The target is calmodulin, the calcium-sensing protein, from Perkinsus, though the sequence used may be only one domain of it. The site spans two loops and the helical residues flanking one of them, and the binder is a 116-residue nanobody, numbered sequentially along its chain. Structures and outcomes here are computed rather than measured, with each swap's effect inferred from how the modelled interface scores.

Target: MSAEPAEGDYQLTANQLAAFKEAFEIFDKQKLGVINYSQLCALLRSVGQNPTEAEIESIVEEWDPDGIQHFDLDTFLRICESDHFKDPMKEEVLMEAFRAFDPDGRGLIRVEELRRVLQVLGEKMEGEAADVFIDFAVSKCDPGKTGEINYEVLTQELLERDPKVAYA

Starting nanobody: QVQLVESGGGLVQPRGSLRLSCAASGFTISDFAMSWYRQAPGKEREMVSTILKDDDRTNYSDSVKGRFTISRDNAKNTVYLHMNSLKPEDTAVYYCNALGLKSRPWGQGTQVTVSS

Co-folded model of the target and the binder:
């Protein structure tokens, strides 16, 4: 007896899977079960991602090197699992972590608390990387240096982070 | 190690029939949607038909709807294209491939020639 299905399992939450399936079905207007890669960017944006042109080119080079031009739902879900882009599960994790440090529901977190949030997320940031992240967050979300950050804005900045900032 | 071998092509008369086979090795076809493509001389390769993963739903280009049928036999790791009512415009090299399989080269394909 197999411990897991052969090809149907994804490393996605049930909510992510439902959202991605719905988005795919909306873009598959002719109900063919396949979508052209020319629509991949728009499809990814419909599920809360904001890939750059370079990221789209990298994804297409990786997933369609032979120029097949079409992908099915399974391929789309596997692309969504990949490390090329942020996904909605990371948004919920980030927001939940921020809310734990905002018991009064002000929508704000002190800059000094940001380091603690980074340490409770599943993938720990180490000292220097955390410092760079905090400097980025302050520059984007607290330009007046009030000492507090709107973490909903920060979460959106992180999810929509321009790869030009990440690429040197 | 991934290999797709197309076979079953040949010379047929108009309105004739052929069955193409695509034998896969190095991967399991039930893990992927499988497609047939064709390329006529001087033209770009075009999708002809797809059999989807999981539910085996099929689709066809408008040019072959009602005449071609895609199927697969997971036990033999083989995809088929049953072609009926063949027309001269169906003349092409036919290829199969898996959607989402990161293989580099297409196979050699199988030639289908429809002449009067």
């Amino acid at each position: 007896m197999s411990a897991e299905p052969a090809e149907g399992d994804y490393q996605l939450t049930a909510n992510q899977l439902a959202a991605f399936k719905e988005a795919f079905e909306i873009f598959d207007k002719q109900k063919l079960g396949v979508i052209n890669y020319s629509q991949l960017c728009a499809l990814l944006r419909s599920v809360g991602q904001n890939p750059t042109e370079a990221e789209i080119e990298s994804i297409v080079e990786e997933w369609d090197p032979d120029g097949i031009q079409h992908f099915d739902l399974d391929t789309f879900l596997r692309i969504c699992e990949s490390d090329h882009f942020k996904d909605p599960m990371k948004e919920e994790v980030l927001m939940e972590a921020f809310r734990a440090f905002d018991p009064d529901g002000r929508g704000l977190i002190r800059v000094e608390e940001l380091r603690r949030v980074l340490q409770v997320l599943g993938e720990k940031m180490e000292g220097e990387a955390a410092d760079v992240f905090i400097d980025f967050a302050v520059s984007k979300c607290d330009p007046g240096k009030t000492g507090e950050i709107n973490y909903e804005v920060l979460t959106q900045e992180l999810l929509e982070r321009d790869p030009k900032v990440a690429y040197a | 190690q991934v290999q797709l071998v197309e076979s079953g092509g040949g010379l047929v008369q108009p309105r004739g029939s052929l069955r193409l086979s695509c034998a896969a090795s190095g991967f399991t076809i039930s893990d992927f949607a499988m497609s047939w493509y064709r390329q006529a001389p001087g033209k770009e390769r075009e999708m002809v038909s797809t059999i989807l993963k999981d539910d085996d739903r099929t689709n066809y280009s408008d040019s072959v709807k009602g005449r071609f049928t895609i199927s697969r036999d997971n036990a033999k790791n083989t995809v088929y294209l049953h072609m009926n009512s063949l027309k001269p415009e169906d003349t092409a090299v036919y290829y199969c491939n898996a959607l989402g399989l990161k293989s580099r080269p297409w196979g050699q394909g199988t030639q289908v020639t429809v002449s009067s």

One target loop carries Q30, K31, L32 and V34. The other runs from P65 to D72, between E62 and W63 on one side and D74 and T75 on the other. Each trial swaps nanobody residues in the incumbent, the best design so far.

What do L52->I and S103->L do? L52 in CDR2 rests against target G33, while S103 in CDR3 grazes target P65 and D66. The pair scores below the start. No reliable pose emerges, so there are no new contacts to explain why.

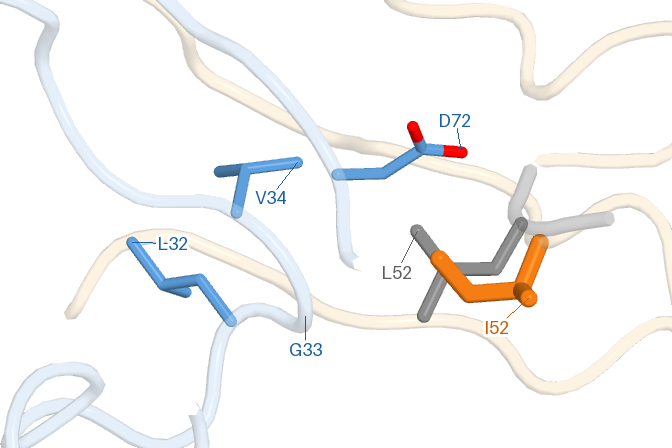
L52->I near target L32, G33, V34 and D72, with the old side chain gray, the new one orange and target residues blue. Here and below, any dashes link polar atoms that lie close in one sampled model; only those that persist from model to model count as bonds in the text.

How about G100->W with P105->E? In CDR3, G100 brushes target W63 and T75, and P105 brushes target D66. Predicted binding is far weaker, and the pose is uncertain. Tryptophan may not fit where glycine sat, though the glutamate could also be repelled by D66.

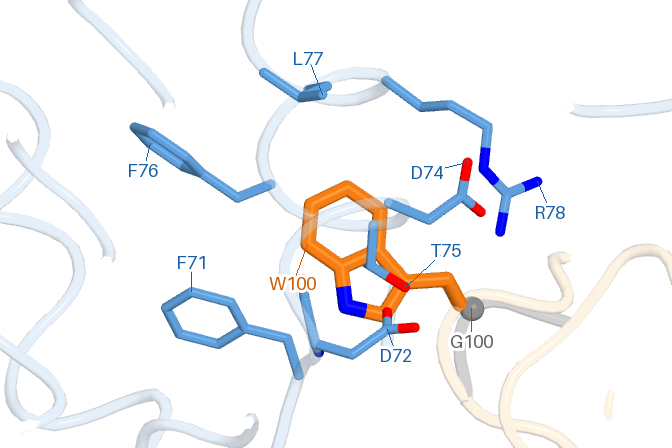
G100->W laid onto the earlier pose, near target F71, D72, D74 and T75.

What comes of K53->Y and R104->S? K53 in CDR2 forms a salt bridge with target D74, and the backbone of R104 in CDR3 hydrogen-bonds to target D66. This variant scores far below the incumbent and cannot be placed with confidence. Removing positive charges beside an acidic surface is a plausible cause.

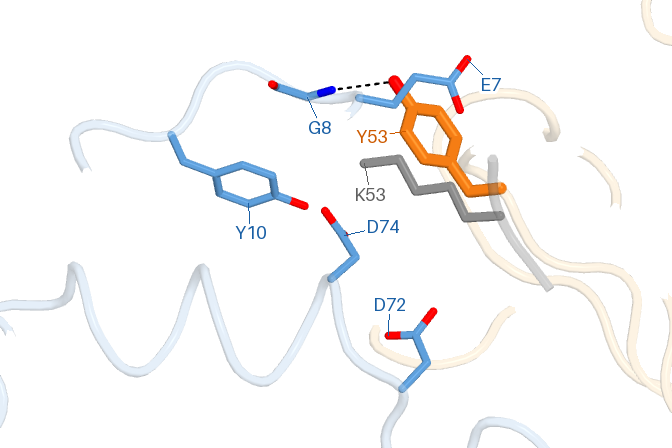
K53->Y near target Y10, D72 and D74.

And S30->T with G100->R? S30 in CDR1 has no lasting target contact, while G100 lies lightly against target W63 and T75. The pair is predicted to be very damaging, again without a dependable pose. Arginine's charge should suit the nearby acids, so its bulk is one suspect.

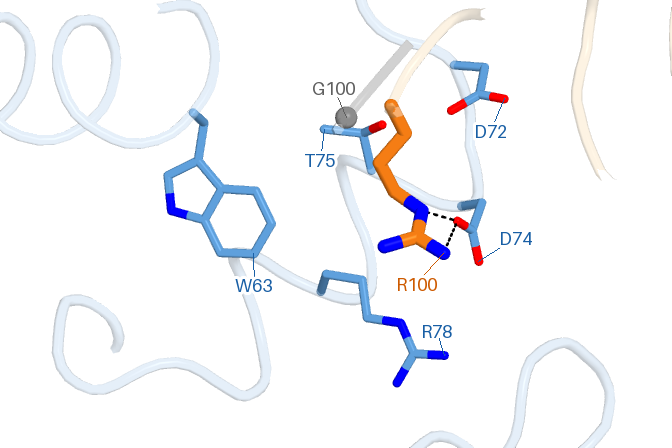
G100->R near target W63, D72, D74 and T75.

What happens with T50->I and L101->K? T50 in CDR2 skims target V34, and L101 in CDR3 makes no stable contact. The design is predicted to bind better and becomes the incumbent. K101 forms a salt bridge with target E62 and lies against W63, while I50 only grazes target L32 and V34. The charge pairing looks the likelier reason, but the swaps are not tested separately.

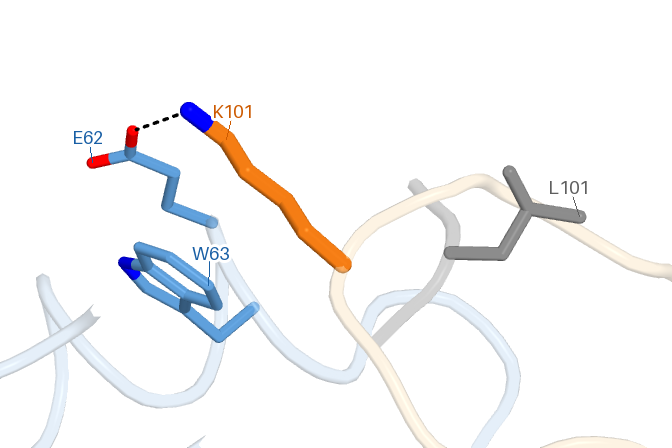
L101->K beside target E62 and W63.

What does L52->S do alone? L52 now makes only glancing contact with target L32 and G33. The swap is predicted to strengthen binding and is kept. The nanobody shifts: S52 settles against target L32, I50 against target L32 and H70, and R57 against target K31, although K53 loses its salt bridge. A smaller side chain probably lets CDR2 seat more closely.

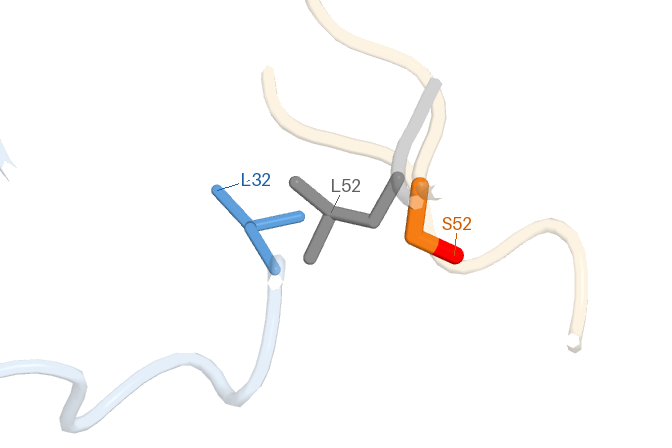
L52->S beside target L32, with the old binder laid onto the new pose.

How do A33->V and N97->L fare? A33 in CDR1 brushes target L32 and V34, and N97 in CDR3 sits against target I68. Together they score below the incumbent. V33 presses on target G33 and V34, while L97 largely loses touch with I68. Either crowding or the loosened contact could be responsible.

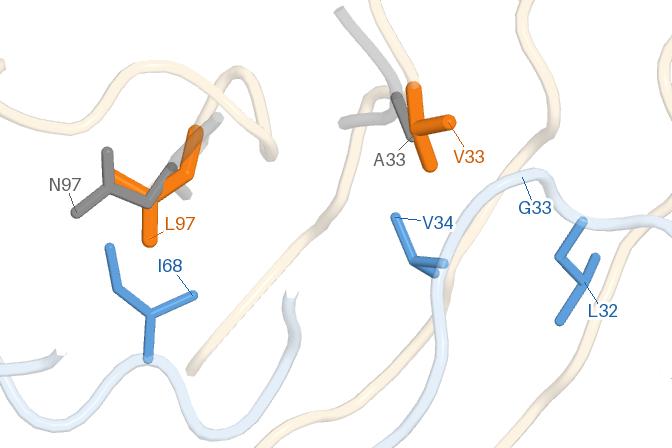
A33->V and N97->L with target L32, G33, V34 and I68.

What about R57->E? This CDR2 arginine lies along target K31 and hydrogen-bonds to its backbone. Predicted binding is weaker. E57 finds no steady partner, the pose moves, and both I50 and S52 come away from target L32. Glutamate might seem a natural match for lysine, but it cannot donate arginine's hydrogen bond.

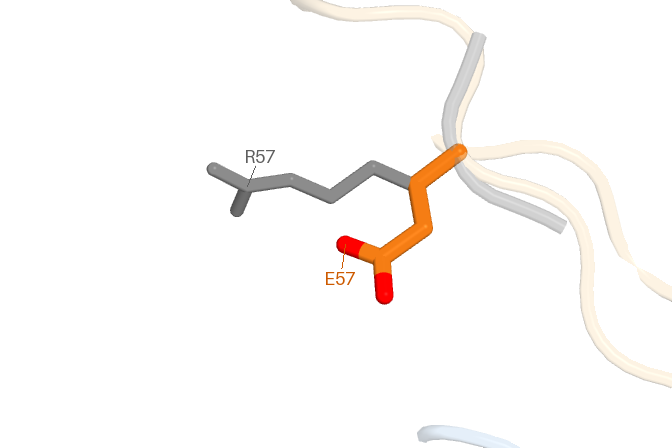
R57->E with the old binder laid onto the new pose and no target residue close enough to draw.

What follows from D55->G and A98->G? D55 in CDR2 has no persistent target contact, and A98 in CDR3 just reaches target I68. The pair is predicted to be advantageous, and both glycines carry forward. The contacts do not explain this: none is gained, and K101 loses a salt bridge it had been making with target D74.

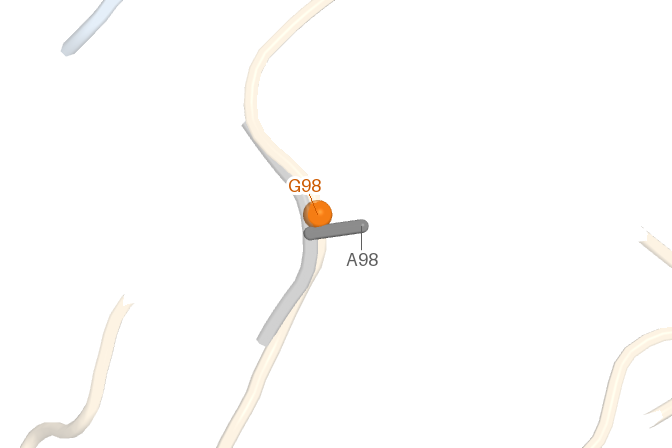
A98->G, with no target residue close enough to draw.

How does I50->L with T58->D compare? I50 nestles against target L32 and H70, while T58 in CDR2 grazes L32. The variant is predicted to bind much worse. L50 keeps those partners and adds target V34, and D58 still grazes L32, so their contacts say little. The added negative charge may be unwelcome on this acidic target.

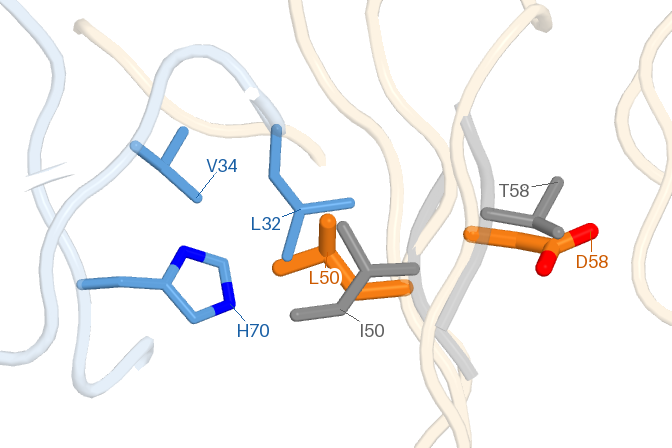
I50->L and T58->D with target L32, V34 and H70.

What do G55->S and G100->R bring? G55 has no regular partner, and G100 skims target H70, D72 and T75. The result scores far below the incumbent. Neither new residue holds a contact, and the nanobody loses K101's backbone hydrogen bond to target T75 and K102's salt bridge to target E62, despite gains elsewhere. Every variant enlarging G100 has dropped sharply, suggesting a tight space, though each carries a second swap.

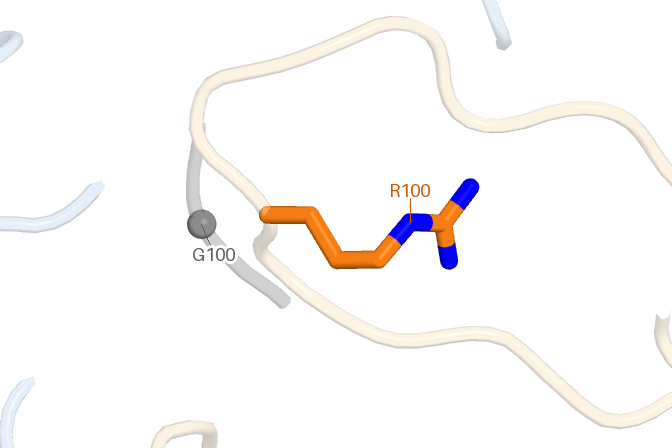
G100->R with the old binder laid onto the new pose and no target residue close enough to draw.

What is the effect of R57->L? The arginine still rests on target K31. This swap is predicted to weaken binding greatly. L57 makes no lasting contact, while I50 leaves target H70 and S52 leaves target L32. Since both an acidic and a hydrophobic replacement lose ground, arginine's reach and polar tip probably help hold CDR2 in place.

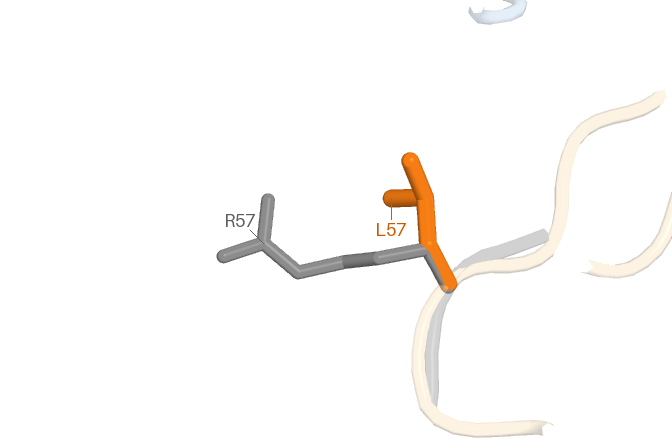
R57->L with the old binder laid onto the new pose and no target residue close enough to draw.

And S52->D with N97->S? S52 leans on target L32, and N97 on target I68. Predicted binding is much weaker. Both contacts fade to a light touch. A charged aspartate is probably a poor neighbor for leucine, and serine may be too short to replace the asparagine.

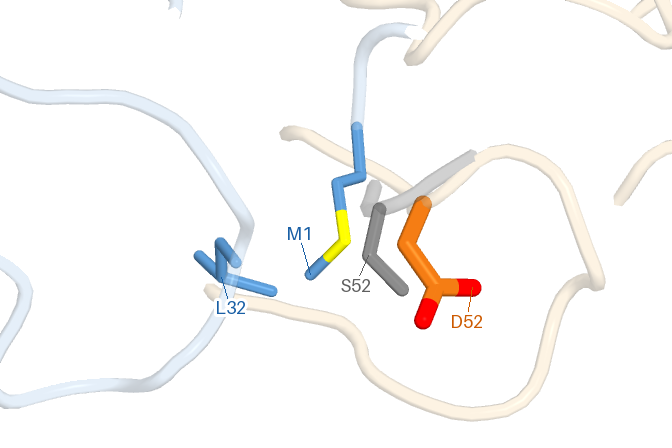
S52->D near target M1 and L32.

What does A33->L do? The alanine lies at the edge of contact with target L32 and V34. The variant scores far below the incumbent, with no trustworthy pose. Along with the earlier valine result, this suggests little spare room here.

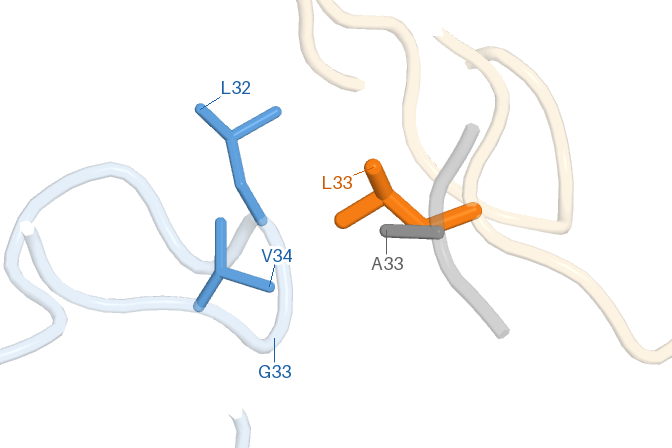
A33->L near target L32, G33 and V34.

How does S103->N turn out? S103 now sits against target P65 and D66 and hydrogen-bonds to D66. Predicted binding is stronger, making this the incumbent. N103 itself only brushes D66, but the backbone of G100 now hydrogen-bonds to the backbones of target H70 and D72, and N59 reaches target Q30. The benefit seems indirect, with a resettled CDR3 outweighing the loss of K101's bond to T75 and K102's to E62.

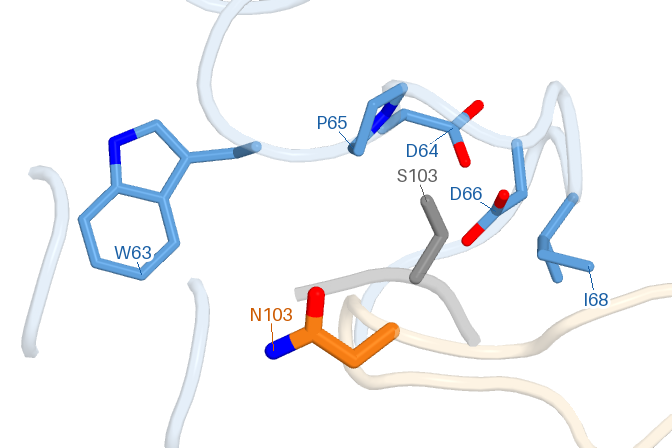
S103->N near target W63, P65, D66 and I68.

What about I50->P with L99->F? I50 contacts target L32 and H70, and L99 in CDR3 sits among target V34, I68 and H70. The pair is predicted to be highly damaging. The pose shifts, P50 loses H70, and framework Y37 loses its hydrogen bond to the backbone of target I68, although F99 adds target D72. Proline may distort its strand, or the larger ring may push the partners out of register.

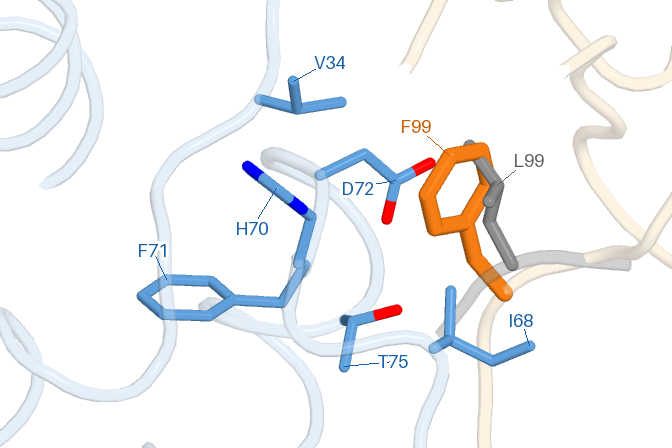
L99->F near target V34, I68, H70 and D72, with the old binder laid onto the new pose.

The best design overall carries T50->I, L52->S, D55->G, A98->G, L101->K and S103->N. It scores far above the start, and its predicted interface is confident.

Final nanobody: QVQLVESGGGLVQPRGSLRLSCAASGFTISDFAMSWYRQAPGKEREMVSIISKDGDRTNYSDSVKGRFTISRDNAKNTVYLHMNSLKPEDTAVYYCNGLGKKNRPWGQGTQVTVSS

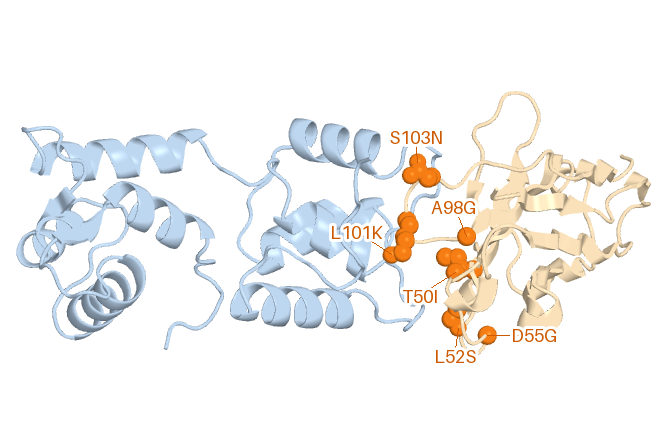
The final complex, with the target pale blue, the binder pale orange and side chains that differ from the start as orange spheres.

The predictions favor a binder that covers the target's L32, V34, I68 and H70 with moderately sized hydrophobic side chains, here I50 and L99, supported by M47 and N97. Framework Y37 and W106 flank target I68 and hydrogen-bond to its loop's backbone. On the other loop, a small, uncharged residue at binder position 52 suits target L32, R57 rests on target K31, and N59 bonds to target Q30.

In CDR3, the predictions favor glycine at 100, whose backbone pairs with target H70 and D72, and asparagine over serine at 103. Positive charge suits the acidic surface: K101 ends up bridging to target D72 and D74, with K102 against target W63 and P65. The changes to avoid are extra bulk at binder positions 33 and 100, replacement of R57 and, less certainly, new acidic residues in CDR2 or swaps of I50 and N97.